Target, a PaaI family thioesterase from a Dehalococcoidia bacterium: MSTRIMVLVSVSPETIARWQEAFRGTMMELVGFTIVSASKQLVLAEVPFKPELRQVTGLFHAGVLLTLADTAATTLANLHTPSSPEEFDPARFPLTVQLNANFIRNSETTRLVAESVPVHVGRRTIVVRTDVRDAGGRLLATVTNTLVPASDSGSNPTR

Starting design, an 84-residue helical minibinder: MKQLRSAAEILEERAERDPENAEIYREVAAEIWRFLDSGGSSPEWRRRAIAALERVIAEVEKQPPDDRYLYVYLEVALEALERL

Computed backbone of the complex, before any changes:
Amino acid sequence: MSTRIMVLVSVSPETIARWQEAFRGTMMELVGFTIVSASKQLVLAEVPFKPELRQVTGLFHAGVLLTLADTAATTLANLHTPSSPEEFDPARFPLTVQLNANFIRNSETTRLVAESVPVHVGRRTIVVRTDVRDAGGRLLATVTNTLVPASDSGSNPTR
Amino acid sequence: MKQLRSAAEILEERAERDPENAEIYREVAAEIWRFLDSGGSSPEWRRRAIAALERVIAEVEKQPPDDRYLYVYLEVALEALERL
């Protein structure tokens, strides 16, 4: 499927803005996480650089890369649940049960960019691969999430 | 406006690593910054930024489809300008 077609089937900017409102007061707001584009085939998200996100060498802390990747992967996985994207319900988010990261390099950059794609979508598990790149396109990390869909019982910690 | 800043900054950083496309990337980023510097409300600067984005998107589409995220950033920025 061409990239142009993937953009055309994306979640509307208005729905993404509604999701962004739900990030207020969370770690997502703290790091500056924003969704650039979202569809069942691809979530593109970013974190702009700011000094508070540095580790001691002055580059992005590895935890920021993980926060970005995990949130982007969860966003993609949520689009594969029965809920409508307009029905933003954090209690129904799929839960990450395993996260594996390979940190390849770090670089000075104006932002981190996460590209999440589905690896497997089943009834019991969803597997997402996320590549984290700098603004110039250089690969910084690869991350794999295994998620389980939320049940109609309170498997999420905040219900 | 965030989408426009993101696209302009991406283009500038890509220009540092892609000498063949550096000129068009910087040129398009400059048109986006001109629009933003106008306060984001000038119809003339809006039209110029749209035309610049359309030009660079056409160039990116001619290349192998390996640079998916640059294309998405450019399309999202174009959509944002068209909605104004």

The site centred on a sheet surface of the target, where nonpolar Val36, Leu42, Leu44 and Val113 lay among charged Glu46, Arg111 and Glu115. Binder helix 4 covered this patch and reached target Thr3 and Arg4 on a neighbouring helix. Binder helix 1 ran past target Arg111 to the loops around target Thr109 and Gly136.

All structures and outcomes here were computed, not measured, with each effect judged by comparing predicted interfaces. Each variant was built on the parent sequence, meaning the best design up to that point.

## Variant 1: positions 61, 68 and 76

Glu61Phe, Arg68Glu and Val76Asn together gave a predicted loss. The first two swaps removed salt bridges to target Arg4 and Glu115, and position 68 also left target Leu42. Binder Asn76 traded packing against target Val36 for a hydrogen bond to its backbone. An acid probably suited the neighbourhood of target Glu115 poorly, though no swap was isolated.

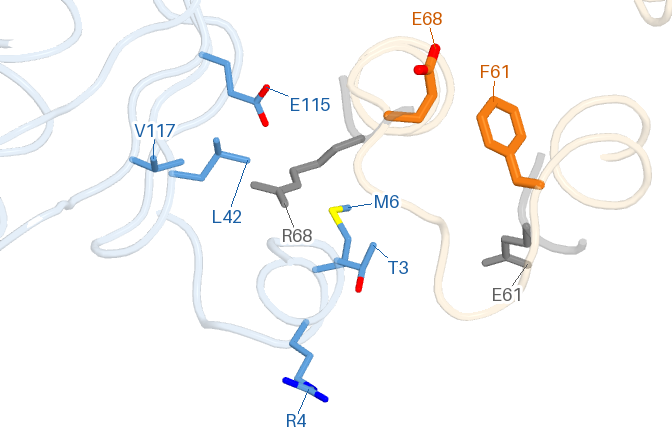
Arg68Glu and Glu61Phe near target Arg4, Leu42 and Glu115, with old side chains gray, new ones orange and target residues blue. In every panel, a dashed line is a polar contact in that particular model; some don't hold up in repeat predictions, and the text doesn't count them.

## Variant 2: position 13

Glu13Ile was expected to reduce affinity. On helix 1, the glutamate had hydrogen-bonded to target Thr109 and Thr110, whereas isoleucine only rested against target Ala135. Those polar bonds apparently outweighed the cost of sitting near the negative charge of target Asp134.

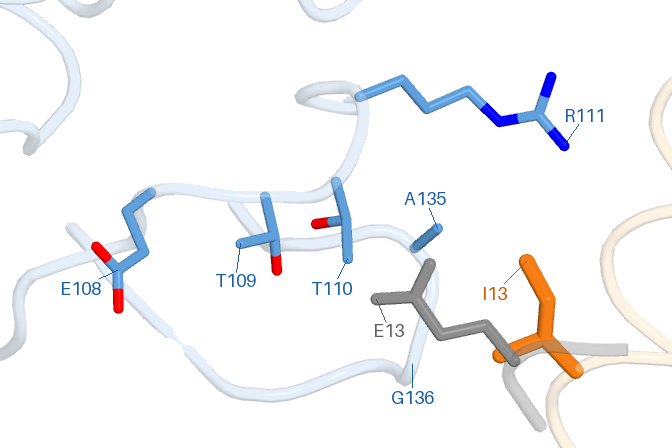
Glu13Ile beside target Thr109, Thr110 and Ala135.

## Variant 3: positions 17, 68 and 69

Arg17Asp, Arg68Ser and Tyr69Trp made a poorer predicted binder. Position 17 switched its salt bridge from target Asp134 to target Arg138, and the short serine lost hold of target Leu42 and Glu115. Tryptophan still covered target Leu44 and Val113 but lacked the tyrosine's hydrogen bonds to the backbone of target Asp134 and Ala135.

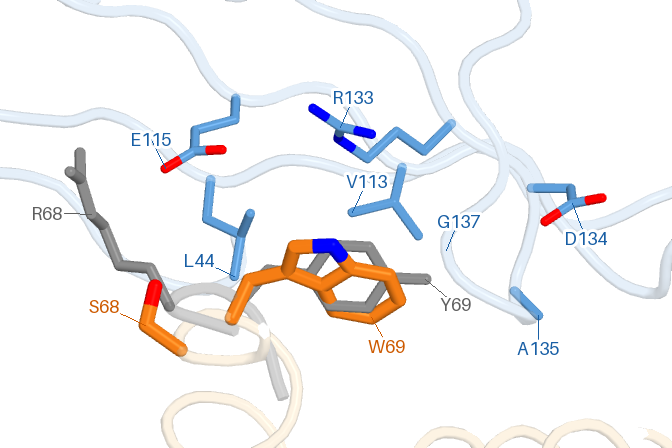
Tyr69Trp and Arg68Ser with target Leu44, Val113, Glu115 and Asp134.

## Variant 4: positions 2, 17 and 69

With Lys2Arg, Arg17Asp and Tyr69Trp, the design ranked far worse. The binder shifted, and position 2 moved from target Thr34 to Val36. Binder Asp17 formed no salt bridge, while Trp69 lay against the loop around target Gly136 without reaching target Leu44 or Val113. Two swaps shared with variant 3 thus made different contacts in different company.

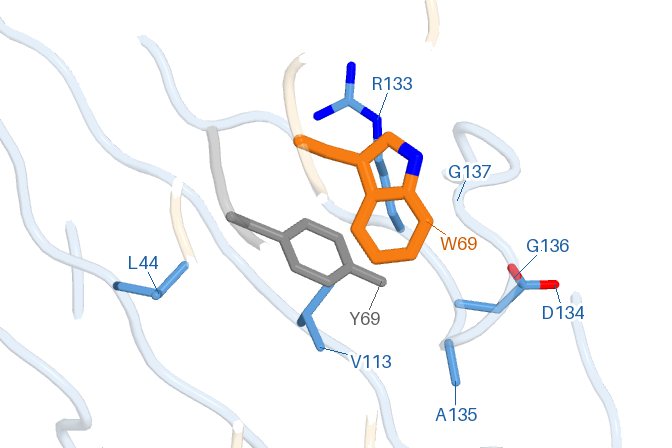
Tyr69Trp among target Leu44, Val113 and Arg133 through Gly137.

## Variant 5: position 74

Leu74Ser was predicted to be harmful. Neither side chain touched the target consistently, yet binder Arg14 lost contacts with target Ala135 and Gly136, and binder Glu61 lost its bridge to target Arg4. Direct contacts did not explain this, but the leucine may have helped hold helix 4 in place.

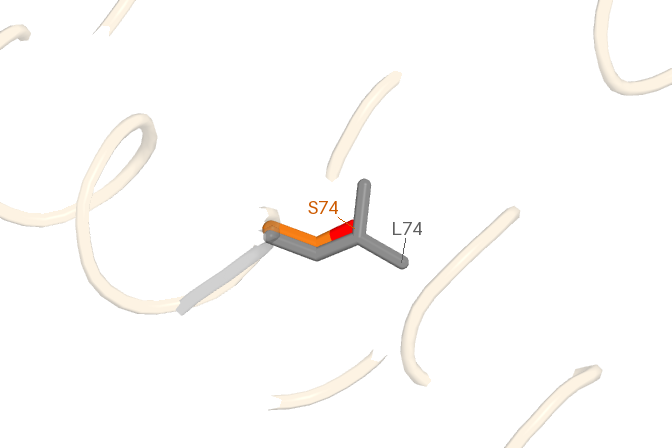
Leu74Ser, with the old binder laid onto the new pose and no target residue near enough to draw.

## Variant 6: position 83

Arg83Phe ranked worse. Near the end of helix 4, arginine had only grazed target Pro13, and phenylalanine found no lasting partner. Binder Glu61 and Tyr71 lost contacts with target Arg4, as did binder Arg68 with target Leu42. The small local change offered no clear reason.

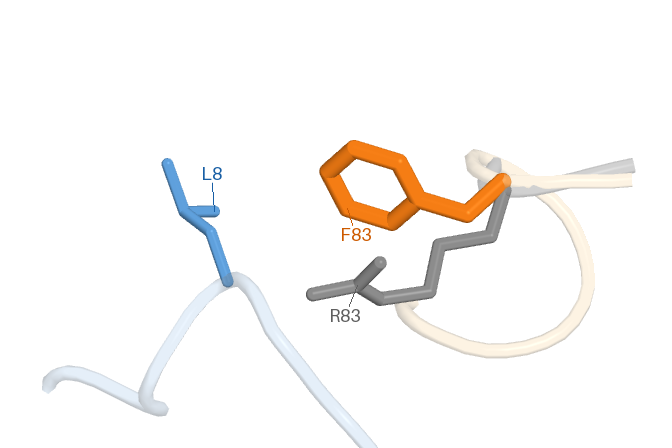
Arg83Phe near target Leu8, with the old binder laid onto the new pose.

## Variant 7: position 17

Arg17Asp alone brought a large predicted loss, and the binder could no longer be placed reliably. Arginine had paired with target Asp134 and lain along target Gly136 and Arg138, so its charge and reach plausibly both mattered. The milder loss in variant 3 suggested that the penalty depended on the accompanying swaps.

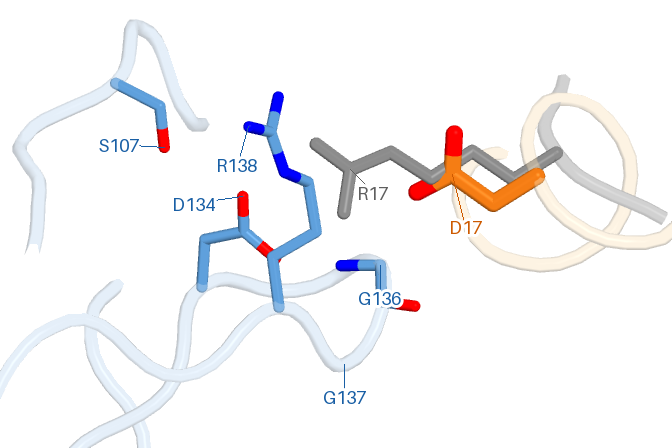
Arg17Asp with target Asp134, Gly136 and Arg138.

## Variant 8: positions 61, 73 and 75

Glu61Asp, Tyr73Phe and Glu75Gln were predicted to be harmless, ranking about level with the parent sequence, and were not kept. Both salt bridges to target Arg4 disappeared. Phenylalanine gave up the hydrogen bond to target Glu46 and contact with target Leu44, but stayed against target Val36 and Val113. The hydroxyl and those bridges therefore looked dispensable here.

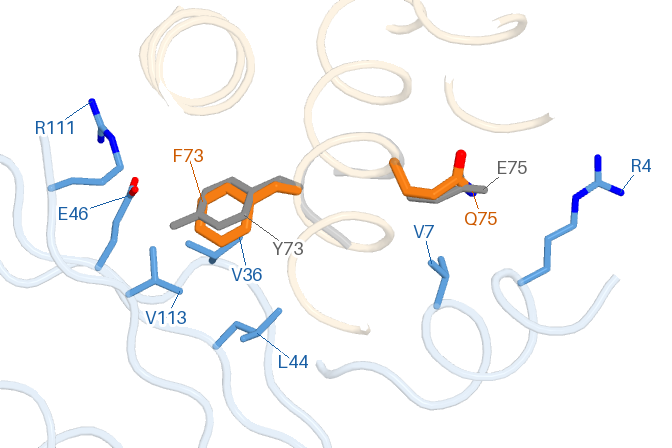
Tyr73Phe and Glu75Gln with target Arg4, Val36, Glu46 and Val113.

## Variant 9: positions 14, 17 and 73

Arg14Trp, Arg17Val and Tyr73Val yielded a far poorer predicted binder, with no dependable binding position. The swaps removed both arginines from the loop around target Gly136 and an aromatic ring from the target's sheet. Losing binder Arg17 could have been enough, judging by variant 7, but the effects could not be separated.

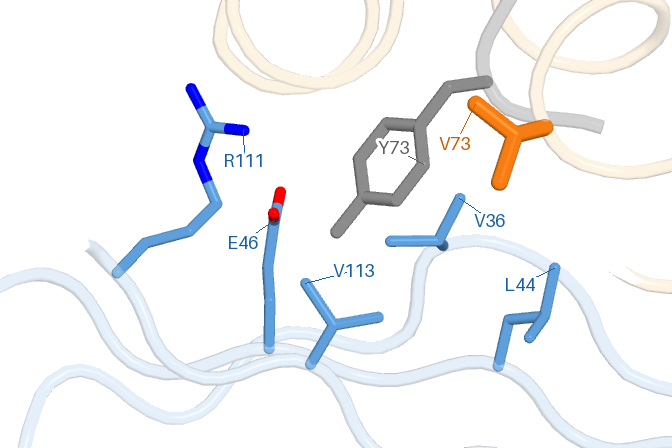
Tyr73Val with target Val36, Leu44, Glu46 and Val113.

## Variant 10: positions 68, 75 and 83

Arg68Lys, Glu75Gly and Arg83Gln were expected to reduce affinity sharply. The modelled complex was too uncertain to show new contacts. Lysine may have failed to reproduce arginine's fit against target Leu42 and Glu115, while glycine removed a partner of target Arg4 and may have loosened helix 4.

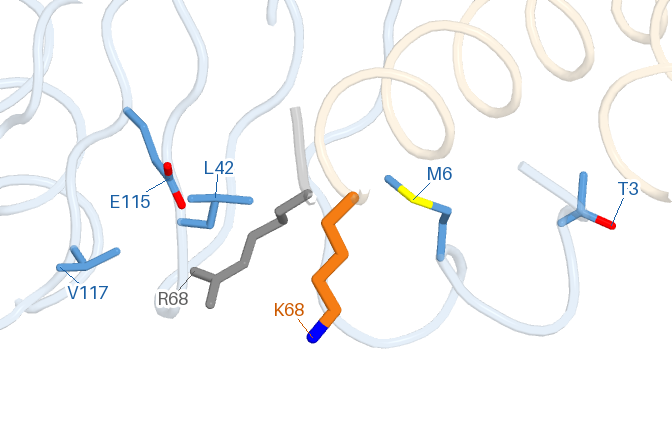
Arg68Lys near target Thr3, Leu42 and Glu115.

## Variant 11: positions 3, 28 and 72

Gln3Leu, Val28Thr and Val72Ile gave a predicted gain and were carried into the parent sequence. Binder Leu3 reached target Val36, where glutamine had made no lasting contact, although binder Val76 eased away from it. The larger Ile72 kept target Leu44 and added target Leu42. Position 28, on helix 2, stayed outside the interface. Fuller nonpolar coverage of the sheet was the likely benefit, with no single swap shown to be responsible.

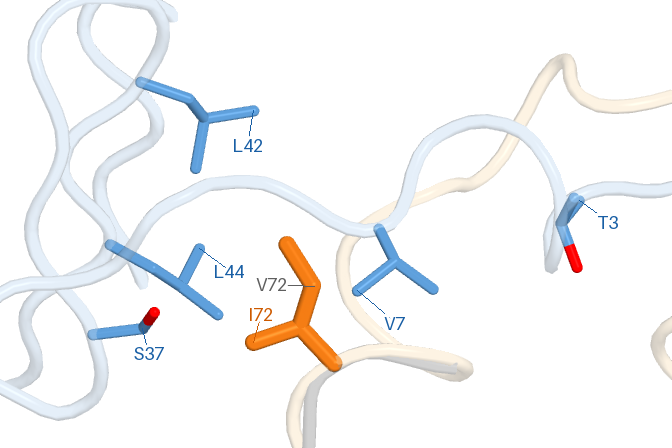
Val72Ile with target Val7, Leu42 and Leu44.

## Variant 12: positions 2, 6 and 76

Lys2Ser, Ser6Asp and Val76Gln ranked far worse. Binder Ser6 had hydrogen-bonded to both target Glu46 and Arg111. Aspartate formed a salt bridge with the arginine but brought negative charge close to the glutamate, probably a poor exchange. Position 2 lost its hydrogen bond to target Thr34, and binder Gln76 bonded to the backbone of target Val36 while binder Leu3 lost its packing there.

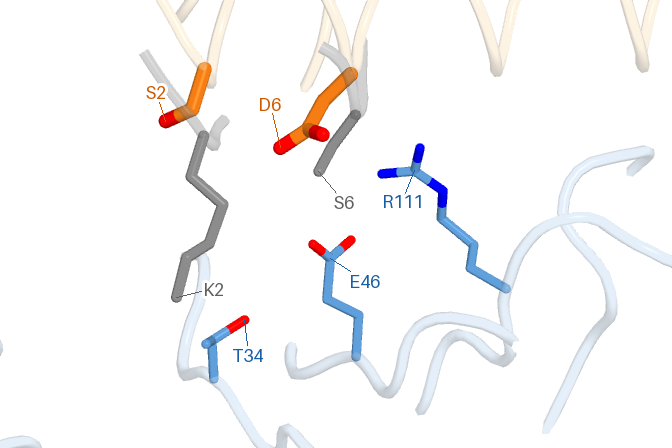
Ser6Asp and Lys2Ser with target Thr34, Glu46 and Arg111.

## Variant 13: position 79

Glu79Gln was predicted to be helpful and joined the parent sequence. The glutamate on helix 4 had just brushed target Pro13, and glutamine made no consistent contact. Binder Glu61 lost its bridge to target Arg4, and binder Tyr71 left target Thr3. The contacts did not explain why removing this charge helped.

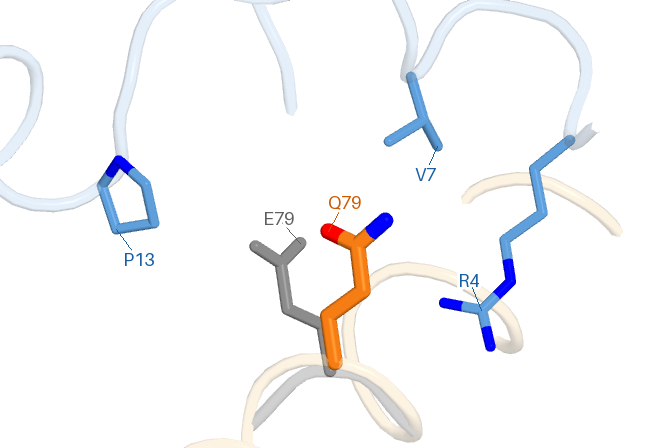
Glu79Gln near target Arg4, Val7 and Pro13.

## Variant 14: position 14

Arg14Trp produced a poorer predicted binder. Arginine had hydrogen-bonded to the backbone of target Ala135 and Gly136. Tryptophan kept only the Ala135 bond while lying against target Gly136 and Gly137. A flexible hydrogen-bond donor seemed to suit this loop better than a bulky ring.

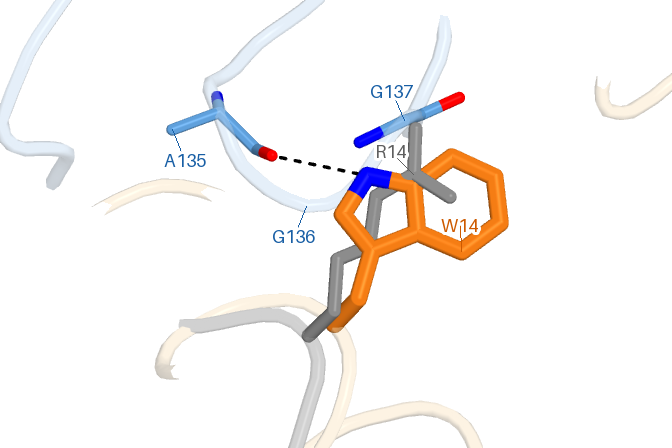
Arg14Trp beside target Ala135, Gly136 and Gly137.

## Variant 15: positions 13, 17 and 61

Glu13Gln, Arg17Ala and Glu61Lys caused a large predicted loss and left the binder's placement unresolved. Position 61 had no regular partner by then, whereas binder Glu13 held target Thr109 and Thr110 and binder Arg17 held target Asp134. Disturbing these two was the likelier cause, in line with variants 2 and 7.

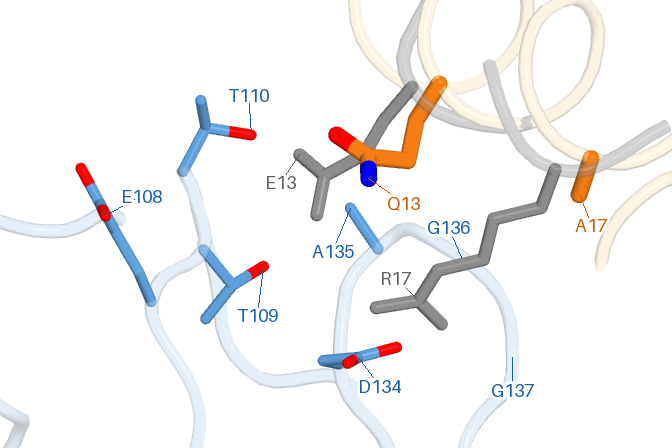
Glu13Gln and Arg17Ala with target Thr109, Thr110 and Asp134.

## Variant 16: position 66

Asp66Glu left predicted affinity essentially unchanged and was not retained. Neither acid engaged the target. Binder Glu61 regained target Arg4, and binder Tyr71 and Ile72 picked up target Thr3, showing that extra contacts did not necessarily raise the ranking.

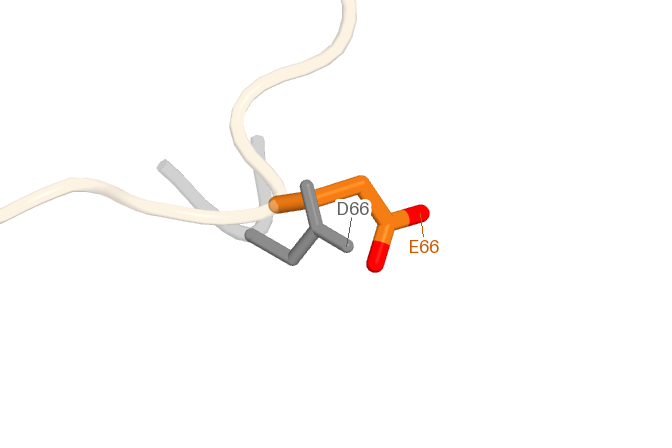
Asp66Glu, with no target residue near enough to draw.

## Variant 17: positions 14, 69 and 79

Arg14Leu, Tyr69His and Gln79Trp were predicted to be very harmful. Leucine still touched target Gly136, but its side chain could not hydrogen-bond. The smaller histidine kept only target Leu44, losing tyrosine's wider packing and its bonds to the backbone of target Asp134, Ala135 and Gly137. Binder Trp79 took over target Pro13 from binder Arg83, apparently too little to offset the lost loop contacts.

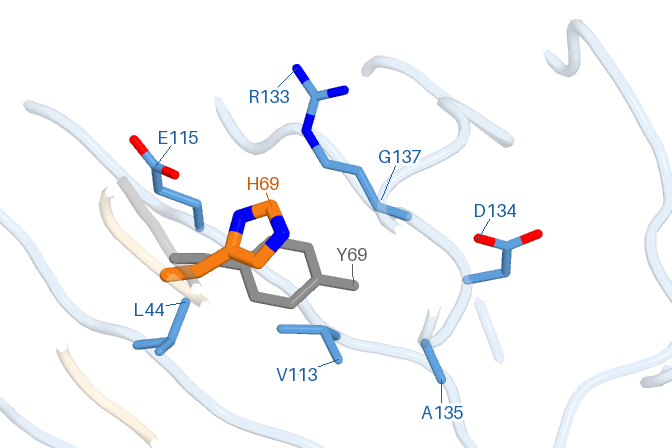
Tyr69His among target Leu44, Val113, Asp134, Ala135 and Gly137.

## Variant 18: positions 10, 67 and 75

Ile10Val, Asp67Tyr and Glu75Val were expected to enhance affinity greatly, and all were kept. Binder Val75 settled against target Val7, replacing a glutamate that had only skimmed target Arg4. The smaller Val10 drew back from target Arg111 and Ala135, while binder Glu9 gained packing with target Arg111 and binder Glu13 with target Thr110. Position 67 had no persistent contact before or after. The new nonpolar contact and the removal of two acids were plausible contributors, but none of the swaps was tested alone.

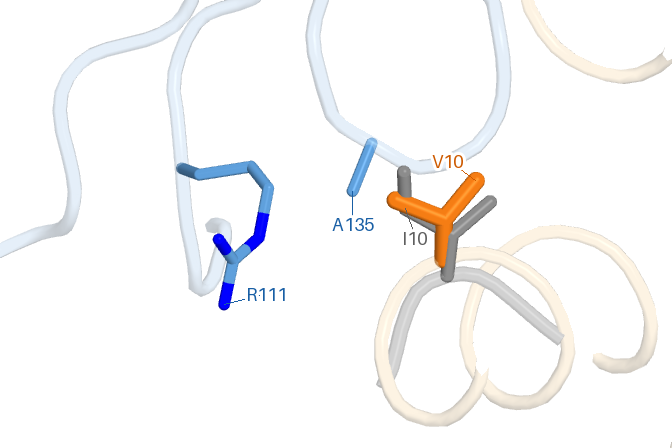
Ile10Val beside target Arg111 and Ala135.

## The overall best design

Variant 18 was the best design and ranked far better than the start. It carried Gln3Leu, Ile10Val, Val28Thr, Asp67Tyr, Val72Ile, Glu75Val and Glu79Gln.

Final sequence: MKLLRSAAEVLEERAERDPENAEIYRETAAEIWRFLDSGGSSPEWRRRAIAALERVIAEVEKQPPDYRYLYIYLVVALQALERL

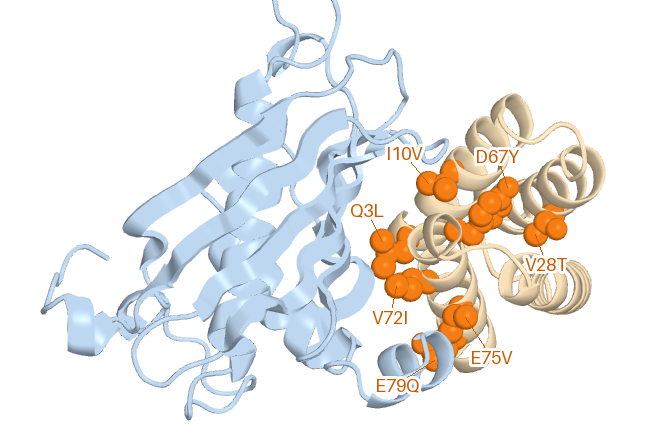
The whole final complex, with the target pale blue, the binder pale orange and side chains that differ from the start as orange spheres.

## What the predictions favored

On helix 1, the predictions favored polar side chains matched to the target's loops: Glu13 for target Thr109 and Thr110, Arg14 for the backbone at target Gly136, and Arg17 for target Asp134. Single swaps supported all three, most strongly Arg17. Grouped swaps also pointed to a small, neutral Ser6 between target Glu46 and Arg111.

On helix 4, the evidence came mostly from grouped swaps. It favored Tyr69, which combined sheet packing with bonds to the loop backbone, and Arg68 opposite target Glu115. Position 73 accepted either tyrosine or phenylalanine. Aliphatic residues at binder positions 3, 72 and 75 accompanied the gains, covering target Val36, Leu42, Leu44 and Val7. Salt bridges to target Arg4 appeared optional, and glutamine was preferred to glutamate at position 79.

The predictions argued against acids at binder positions 6, 17 and 68, and against trading the loop hydrogen bonds for nonpolar bulk. They also penalized Leu74Ser and Arg83Phe, so a residue with little target contact was not automatically safe to replace.